The starting design is a 123-residue nanobody (VHH) with no reliably predicted position on its target, small ribosomal subunit protein bS6 from the Patescibacteria group. All structures and binding changes described here come from computation, not from laboratory measurement.

Target sequence, possibly one domain of the protein: MRKYRLILVLKSDIKKEEKQKLLDDVKKWAGKISEEKVEEIGEKKFAYTIKHEKKGDYVMIRFSSERVEGDLEKRILMQNSVLRHLLIRD

Starting nanobody: QVQLQESGGGLVQAGGSLRLSCAASERLSELLAVGWFRQAPGREREFLAQIRFYDDATYYAESVKDRTTISRDNAKNTVYLEMNNLNADDTGIYFCAADRFGFDVSEETYDYWGQGTQVTVSS

Backbone model:
């Protein structure tokens, strides 16, 4: 079992239902995970513009997995509501 | 909360070198990046260098790139800034800052700041 941190920067104007569905989908796309915890960090301004946005909603998902599904990041990249992501193996 | 403490400041002769330390209250692996900044009297705080812990990438401000090195010692939870060939323009308060999200070198992404350490360069 390895511990992961997945940081997502979301468009700050997405609806609550869309955000919750995205977070649920991301956990599913990661595959077999355990001990998942979602930390709502909140809105932060960027020093530059990302996809025409000057701010984003930061969320961190911590979880454990033996092996994260190989297409997790590809699926995240396809999401218009995700401005940036970072997946870190601790 | 992450606490940062700078040390190694003081009086340095022109042409000399400095080595500053930034001790973190957590393991460096729990942080994503540490950066160094400085503020000269009457000037805005400026970025100097950053190290990212998950890939060991380093970034340097162009103005100091040729004489500056940022490094770390995981066993001591400490990040170092070394700067050579000092001159009077290097006088100021030097700060380290930690970024738990690690995306960019922007001051705005750093959530935790040290109190700063004074460096004074004499002729």
């Amino acid at each position: 079992m390895r511990k992961y941190r997945l940081i997502l920067v979301l468009k700050s104007d997405i609806k609550k239902e869309e955000k919750q569905k995205l977070l649920d989908d991301v956990k599913k796309w990661a595959g077999k995970i355990s001990e998942e915890k979602v930390e709502e960090i909140g809105e932060k301004k960027f020093a530059y513009t990302i996809k025409h946005e000057k701010k984003g909603d930061y969320v961190m998902i911590r979880f454990s997995s033996e092996r994260v599904e190989g297409d997790l990041e590809k699926r995240i990249l396809m999401q218009n509501s995700v401005l940036r992501h970072l997946l870190i193996r601790d | 909360q992450v606490q940062l403490q700078e040390s190694g400041g003081g009086l340095v002769q022109a042409g000399g070198s400095l080595r500053l330390s930034c001790a973190a209250s957590e393991r460096l692996s729990e942080l994503l990046a540490v950066g160094w900044f400085r503020q000269a009297p009457g000037r805005e705080r400026e970025f100097l260098a950053q190290i990212r812990f998950y890939d060991d990438a380093t970034y340097y401000a162009e103005s100091v790139k040729d004489r500056t090195t940022i490094s770390r010692d995981n066993a001591k939870n400490t990040v170092y800034l070394e700067m050579n060939n000092l001159n009077a323009d290097d006088t100021g308060i030097y700060f380290c800052a930690a970024d738990r999200f690690g995306f960019d070198v922007s001051e705005e992404t750093y959530d935790y700041w040290g109190q700063g350490t004074q460096v004074t360069v004499s002729s």

Residues are numbered sequentially along each chain, not by an antibody scheme. Each variant changes the binding loops (CDR1, CDR2 or CDR3) of the running best, initially the starting design. Residues are the nanobody's unless identified as the target's.

Problem: What follows from T to M at position 109 in CDR3, where the threonine has no reliable contacts?

Solution: Predicted binding stays about the same, and the change is not kept. The longer, more hydrophobic side chain leaves the nanobody's placement uncertain.

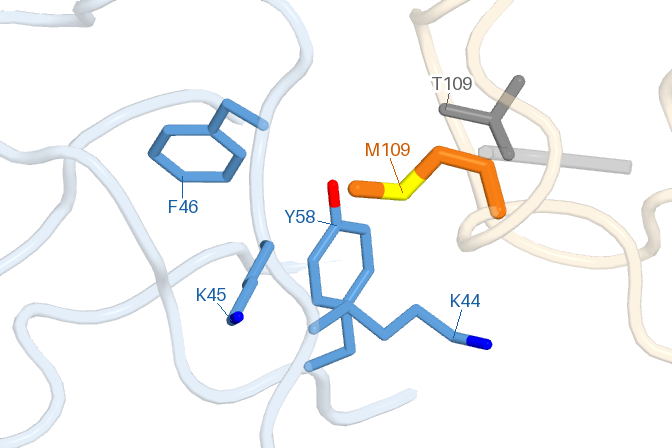
T to M at position 109, with the old side chain gray, the new one orange, and target K44, K45, F46 and Y58 blue. The close-ups each come from a single predicted structure, whose polar contacts are dashed; the text follows the consensus of the predictions, so the two can differ.

Problem: R52 in CDR2 likewise has no assignable partner. What does R to L at position 52 do?

Solution: It is predicted to weaken binding and is dropped. A positive charge is removed, but with neither design reliably placed, contacts cannot explain the result.

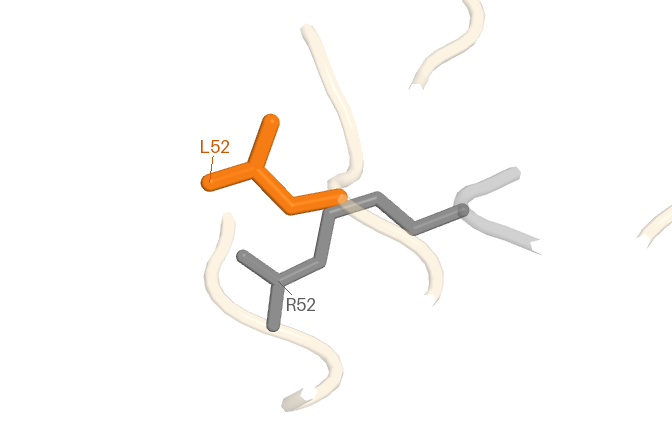
R to L at position 52, with no target residue near enough to draw.

Problem: How does R to W at position 100 fare, replacing a CDR3 arginine whose contacts are also uncertain?

Solution: The change is predicted to impair binding, so the starting design remains the running best. No dependable arrangement emerges to suggest why.

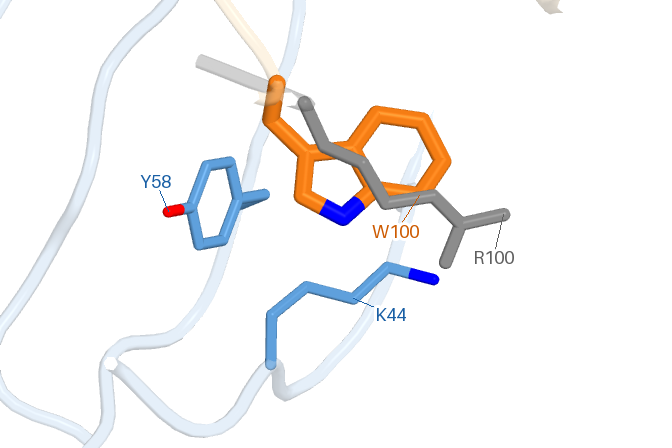
An overlay of R to W at position 100, with target K44 and Y58.

Problem: One variant pairs D to T at position 99 with F to W at position 101. Neither original CDR3 residue has dependable contacts. What happens?

Solution: The pair is predicted to improve binding and becomes the running best. The nanobody now takes a defined position, with W101 against target I41, K44 and Y58, while T99 makes no lasting contact. The larger ring plausibly anchors the loop on these nonpolar surfaces, including the lysine's hydrocarbon stem, though either change could contribute.

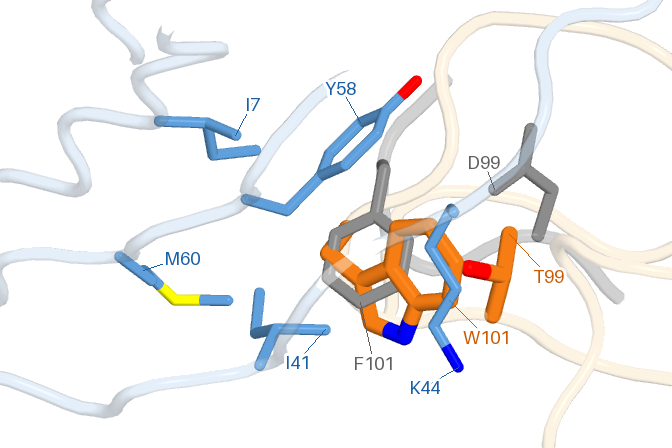
D to T at position 99 and F to W at position 101, with target I7, I41, K44, Y58 and M60.

Problem: L32 in CDR1 grazes target R5, I7, L86 and I88, while E108 in CDR3 has no consistent partner. What comes of L to D at position 32 with E to V at position 108?

Solution: This variant is predicted to diminish binding sharply and is discarded. The nanobody loses its defined placement. Putting a carboxylate beside a largely hydrophobic patch is a likely cost, but the valine's part cannot be separated.

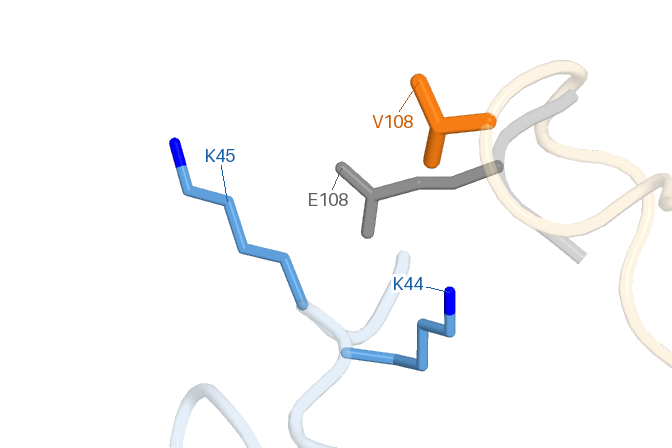
An overlay of E to V at position 108, with target K44 and K45.

Problem: In CDR3, F103 rests against target I7, V9, R84 and L86, and S106 brushes target A47. What is the effect of F to K at position 103 with S to I at position 106?

Solution: Together they are predicted to weaken binding greatly, and neither is kept. Placement again becomes uncertain. Lysine probably suits a nonpolar patch bordered by arginine poorly, and the bulky isoleucine may also crowd the loop.

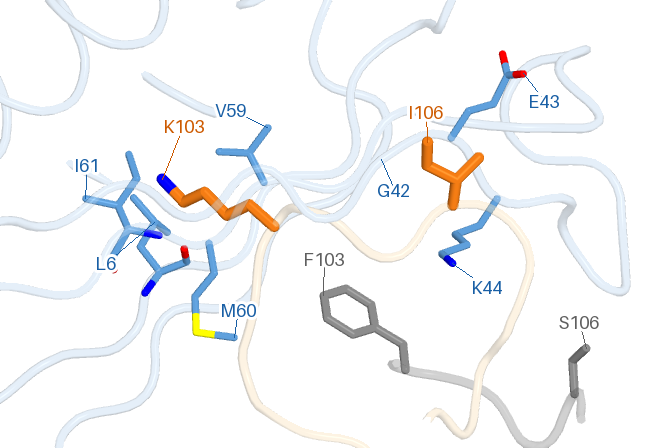
An overlay of F to K at position 103 and S to I at position 106, with target residues including L6, E43, K44 and M60.

Problem: E108 still has no regular contact with the target. How does E to S at position 108 compare?

Solution: Predicted binding is essentially unchanged, so glutamate stays. The serine only skims target K45, and the result suggests that this design depends little on a negative charge here.

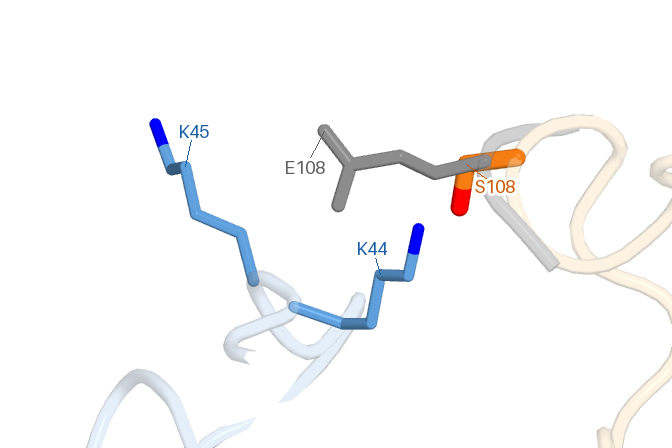
E to S at position 108, with target K44 and K45.

Problem: Y54 in CDR2 lies against L86 and I88 on a target strand. What does Y to M at position 54 bring?

Solution: It is predicted to impair binding, and tyrosine is retained. The variant has no dependable placement. Methionine is hydrophobic, but its flexible chain may be a poor substitute for a flat, rigid ring.

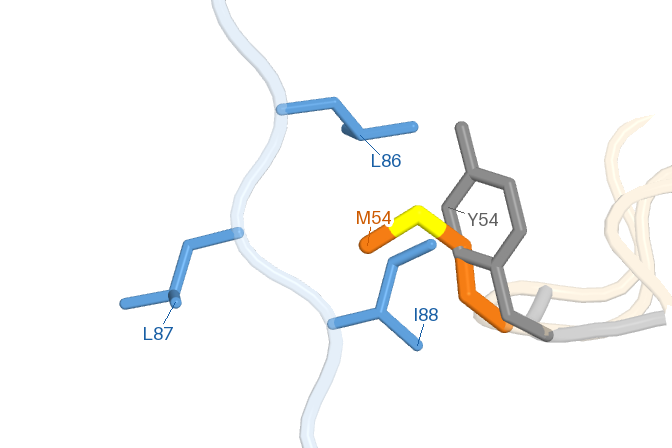
Y to M at position 54, with target L86, L87 and I88.

Problem: What about F to I at position 103, where the ring meets target I7, V9, R84 and L86?

Solution: Predicted binding holds about level, and the running best stands. Isoleucine reaches the same target residues, although the L31 backbone loses a hydrogen bond to target R5. Hydrophobic character seems to matter more here than aromaticity.

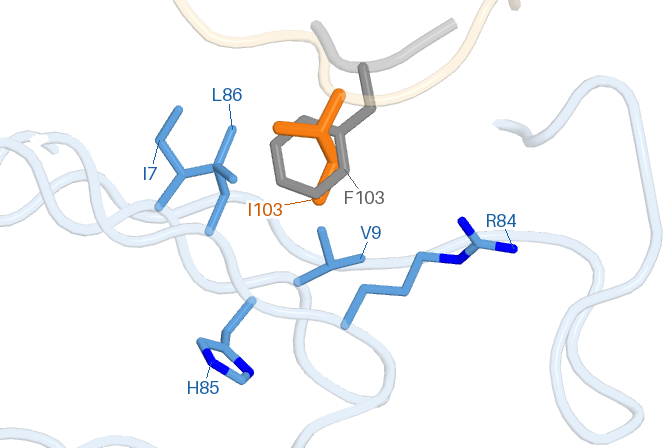
F to I at position 103, with target I7, V9, R84, H85 and L86.

Problem: S106 makes only glancing contact with A47 in a target loop. What results from S to G at position 106?

Solution: The change is predicted to strengthen binding and is carried forward. Glycine still just brushes target A47. Elsewhere, L32 settles onto target I88 and R100 no longer sits near the like-charged target R62, though the L31 backbone loses its hydrogen bond to target R5. Glycine's backbone freedom may let CDR3 seat more comfortably.

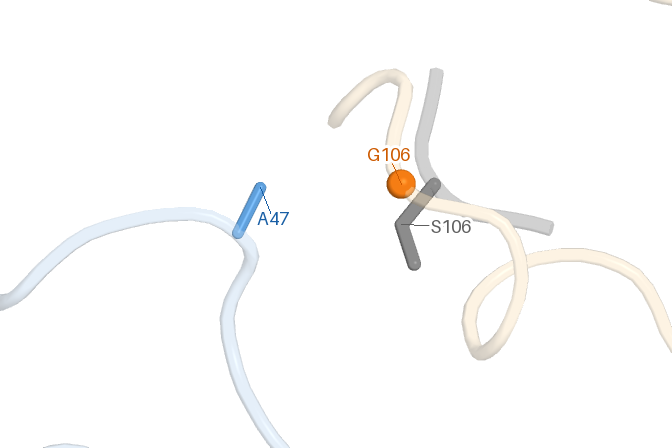
S to G at position 106, with target A47.

Problem: Neither D55 in CDR2 nor T109 in CDR3 touches the target consistently. How do D to R at position 55 and T to M at position 109 fare together?

Solution: They are predicted to boost binding, and both join the running best. R55 finds no steady partner, whereas M109 lies against target K44 and Y58, the patch that W101 also uses. The same methionine made little difference in the starting design, so it may help only once the loop is positioned. The charge reversal at position 55 could also be responsible.

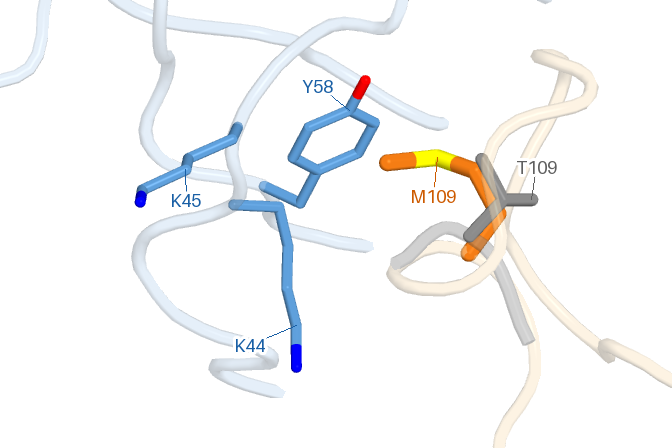
T to M at position 109, with target K44, K45 and Y58.

Problem: L32 now rests on target L86 and I88, and F103 on target I7, V9, R84, H85 and L86. What follows from L to V at position 32 with F to Y at position 103?

Solution: The pair is predicted to impair binding severely and is rejected. V32 merely grazes target R5, I7, L86 and I88, while Y103 keeps only target R84 and L86. Valine may be too short, and tyrosine's hydroxyl costly to bury. Their shares are unknown, but chemically similar residues are not necessarily interchangeable.

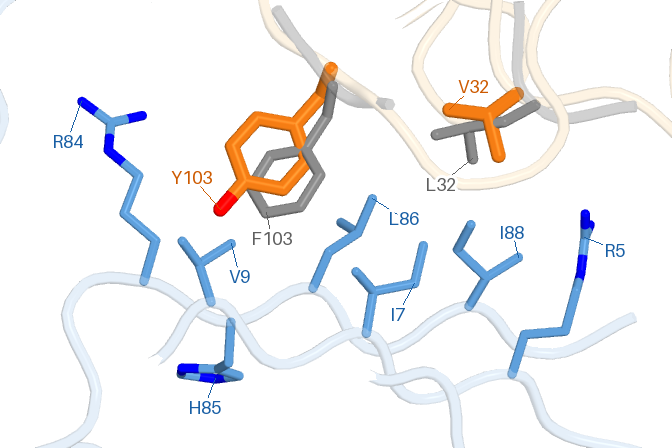
L to V at position 32 and F to Y at position 103, with target residues including I7, V9, R84, L86 and I88.

Problem: The backbone of S29 in CDR1 hydrogen-bonds to target R5, and M109 contacts target K44 and Y58. What happens with S to E at position 29 and M to I at position 109?

Solution: This variant is predicted to diminish binding and is set aside. E29 preserves the backbone bond, but I109 has no lasting contact, perhaps because branched isoleucine lacks methionine's reach. D104 also trades its hydrogen bond to the target A47 backbone for one to target Y58 and a salt bridge with target R84, so no single cause is established.

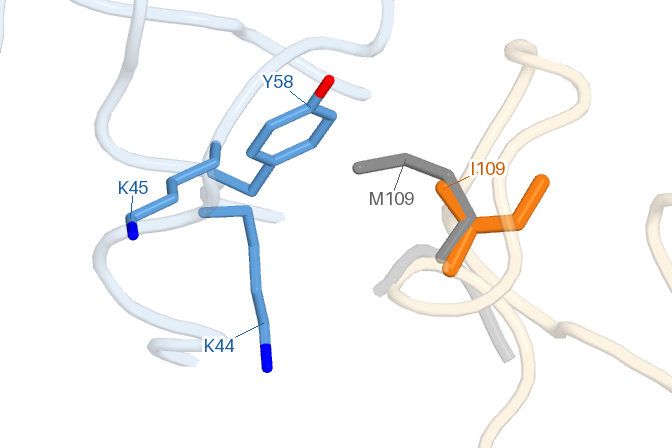
M to I at position 109, with target K44, K45 and Y58.

Problem: S29 has its backbone bond to target R5, while D104 in CDR3 hydrogen-bonds to the target A47 backbone and leans on target Y48. What do S to D at position 29 and D to L at position 104 do?

Solution: Predicted binding barely moves, and neither change is adopted. D29 only brushes target R5, and L104 rests on target F46. L32 gains contact with target I7 and D111 forms a salt bridge with target K44, while M109 leaves target K44 and Y58. The gains and losses may cancel.

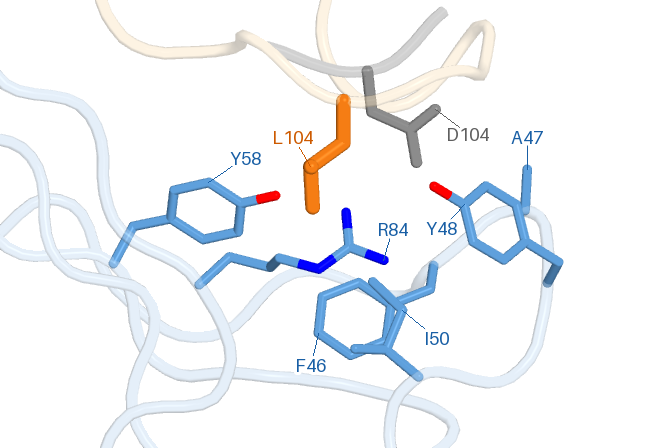
D to L at position 104, with target F46, A47, Y48, I50, Y58 and R84.

Problem: A33 in CDR1 has no persistent contact with the target. What is the effect of A to T at position 33?

Solution: It is predicted to improve binding and is kept. Threonine makes no steady contact either, so its effect is probably indirect, perhaps through loop positioning. D104 gains a hydrogen bond to target Y58 and a salt bridge with target R84, while the V105 backbone replaces it in bonding to the target A47 backbone. Y54 loses its packing against target L86.

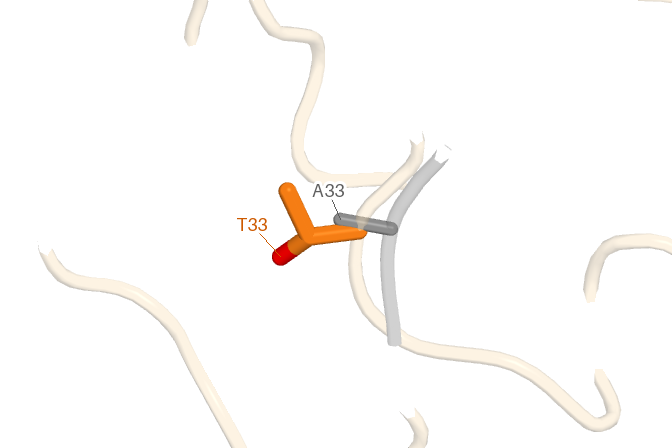
A to T at position 33, with no target residue close enough to show.

Problem: In CDR2, F53 has no regular partner, while Y54 lies on target I88 and hydrogen-bonds to the target L87 backbone. How do F to I at position 53 and Y to H at position 54 fare?

Solution: Predicted binding is much the same, leaving the running best in place. I53 has no steady contact, and H54 stays on target I88 without the hydrogen bond, suggesting that another flat ring can serve. The E30 and L31 backbones gain hydrogen bonds to target R5, possibly offset as R100 nears target R62 and V105 loses its backbone bond to target A47.

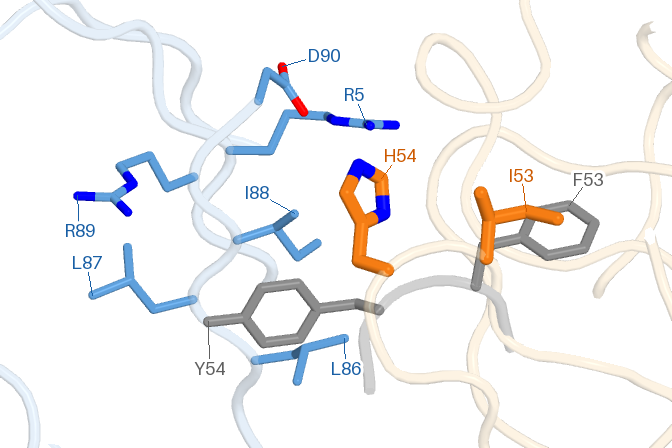
F to I at position 53 and Y to H at position 54, with target residues including R5, L86, L87 and I88.

The best design overall carries A to T at position 33, D to R at 55, D to T at 99, F to W at 101, S to G at 106 and T to M at 109. Together these are predicted to strengthen binding greatly over the start, with moderate confidence in the modelled interface.

Its sequence: QVQLQESGGGLVQAGGSLRLSCAASERLSELLTVGWFRQAPGREREFLAQIRFYRDATYYAESVKDRTTISRDNAKNTVYLEMNNLNADDTGIYFCAATRWGFDVGEEMYDYWGQGTQVTVSS

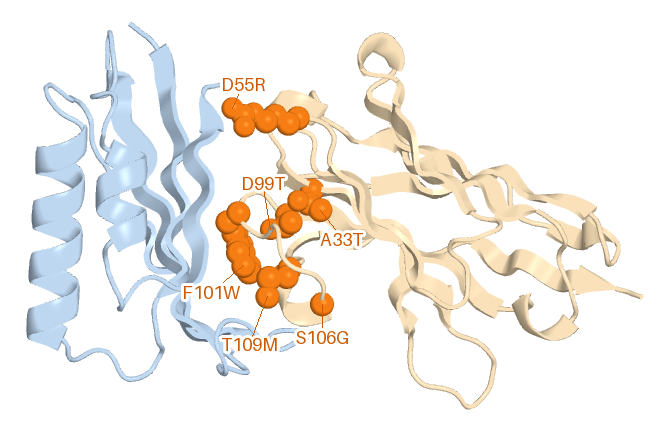
The whole final complex, with the target pale blue, the nanobody pale orange and side chains that differ from the start as orange spheres.

Against this target, the predictions favor hydrophobic coverage of the strands, mostly from CDR3. A large aromatic residue at position 101 covers target I41, K44, Y58 and M60, with a long, flexible methionine at 109 alongside. Position 103 suits a nonpolar residue, phenylalanine or isoleucine, against target I7, V9 and L86. Leucine at 32, arginine at 52 and a flat ring at 54 between them cover target L86 and I88.

Polar contacts complete the modelled interface. D104 pairs with target R84 and hydrogen-bonds to target Y48 and Y58, the R100 and V105 backbones bond to target R5 and A47 respectively, and E108 bonds to the target K45 backbone, although earlier designs tolerate replacements at 104 and 108. Glycine at 106 and threonine at 33 are favored, apparently for shaping the loops.

The predictions disfavor methionine at 54 and, in the starting design, leucine at 52 or tryptophan at 100. On the less certain evidence of paired changes, they also argue against charged or shorter side chains at 32, a charge or hydroxyl at 103, and isoleucine at 106 or 109.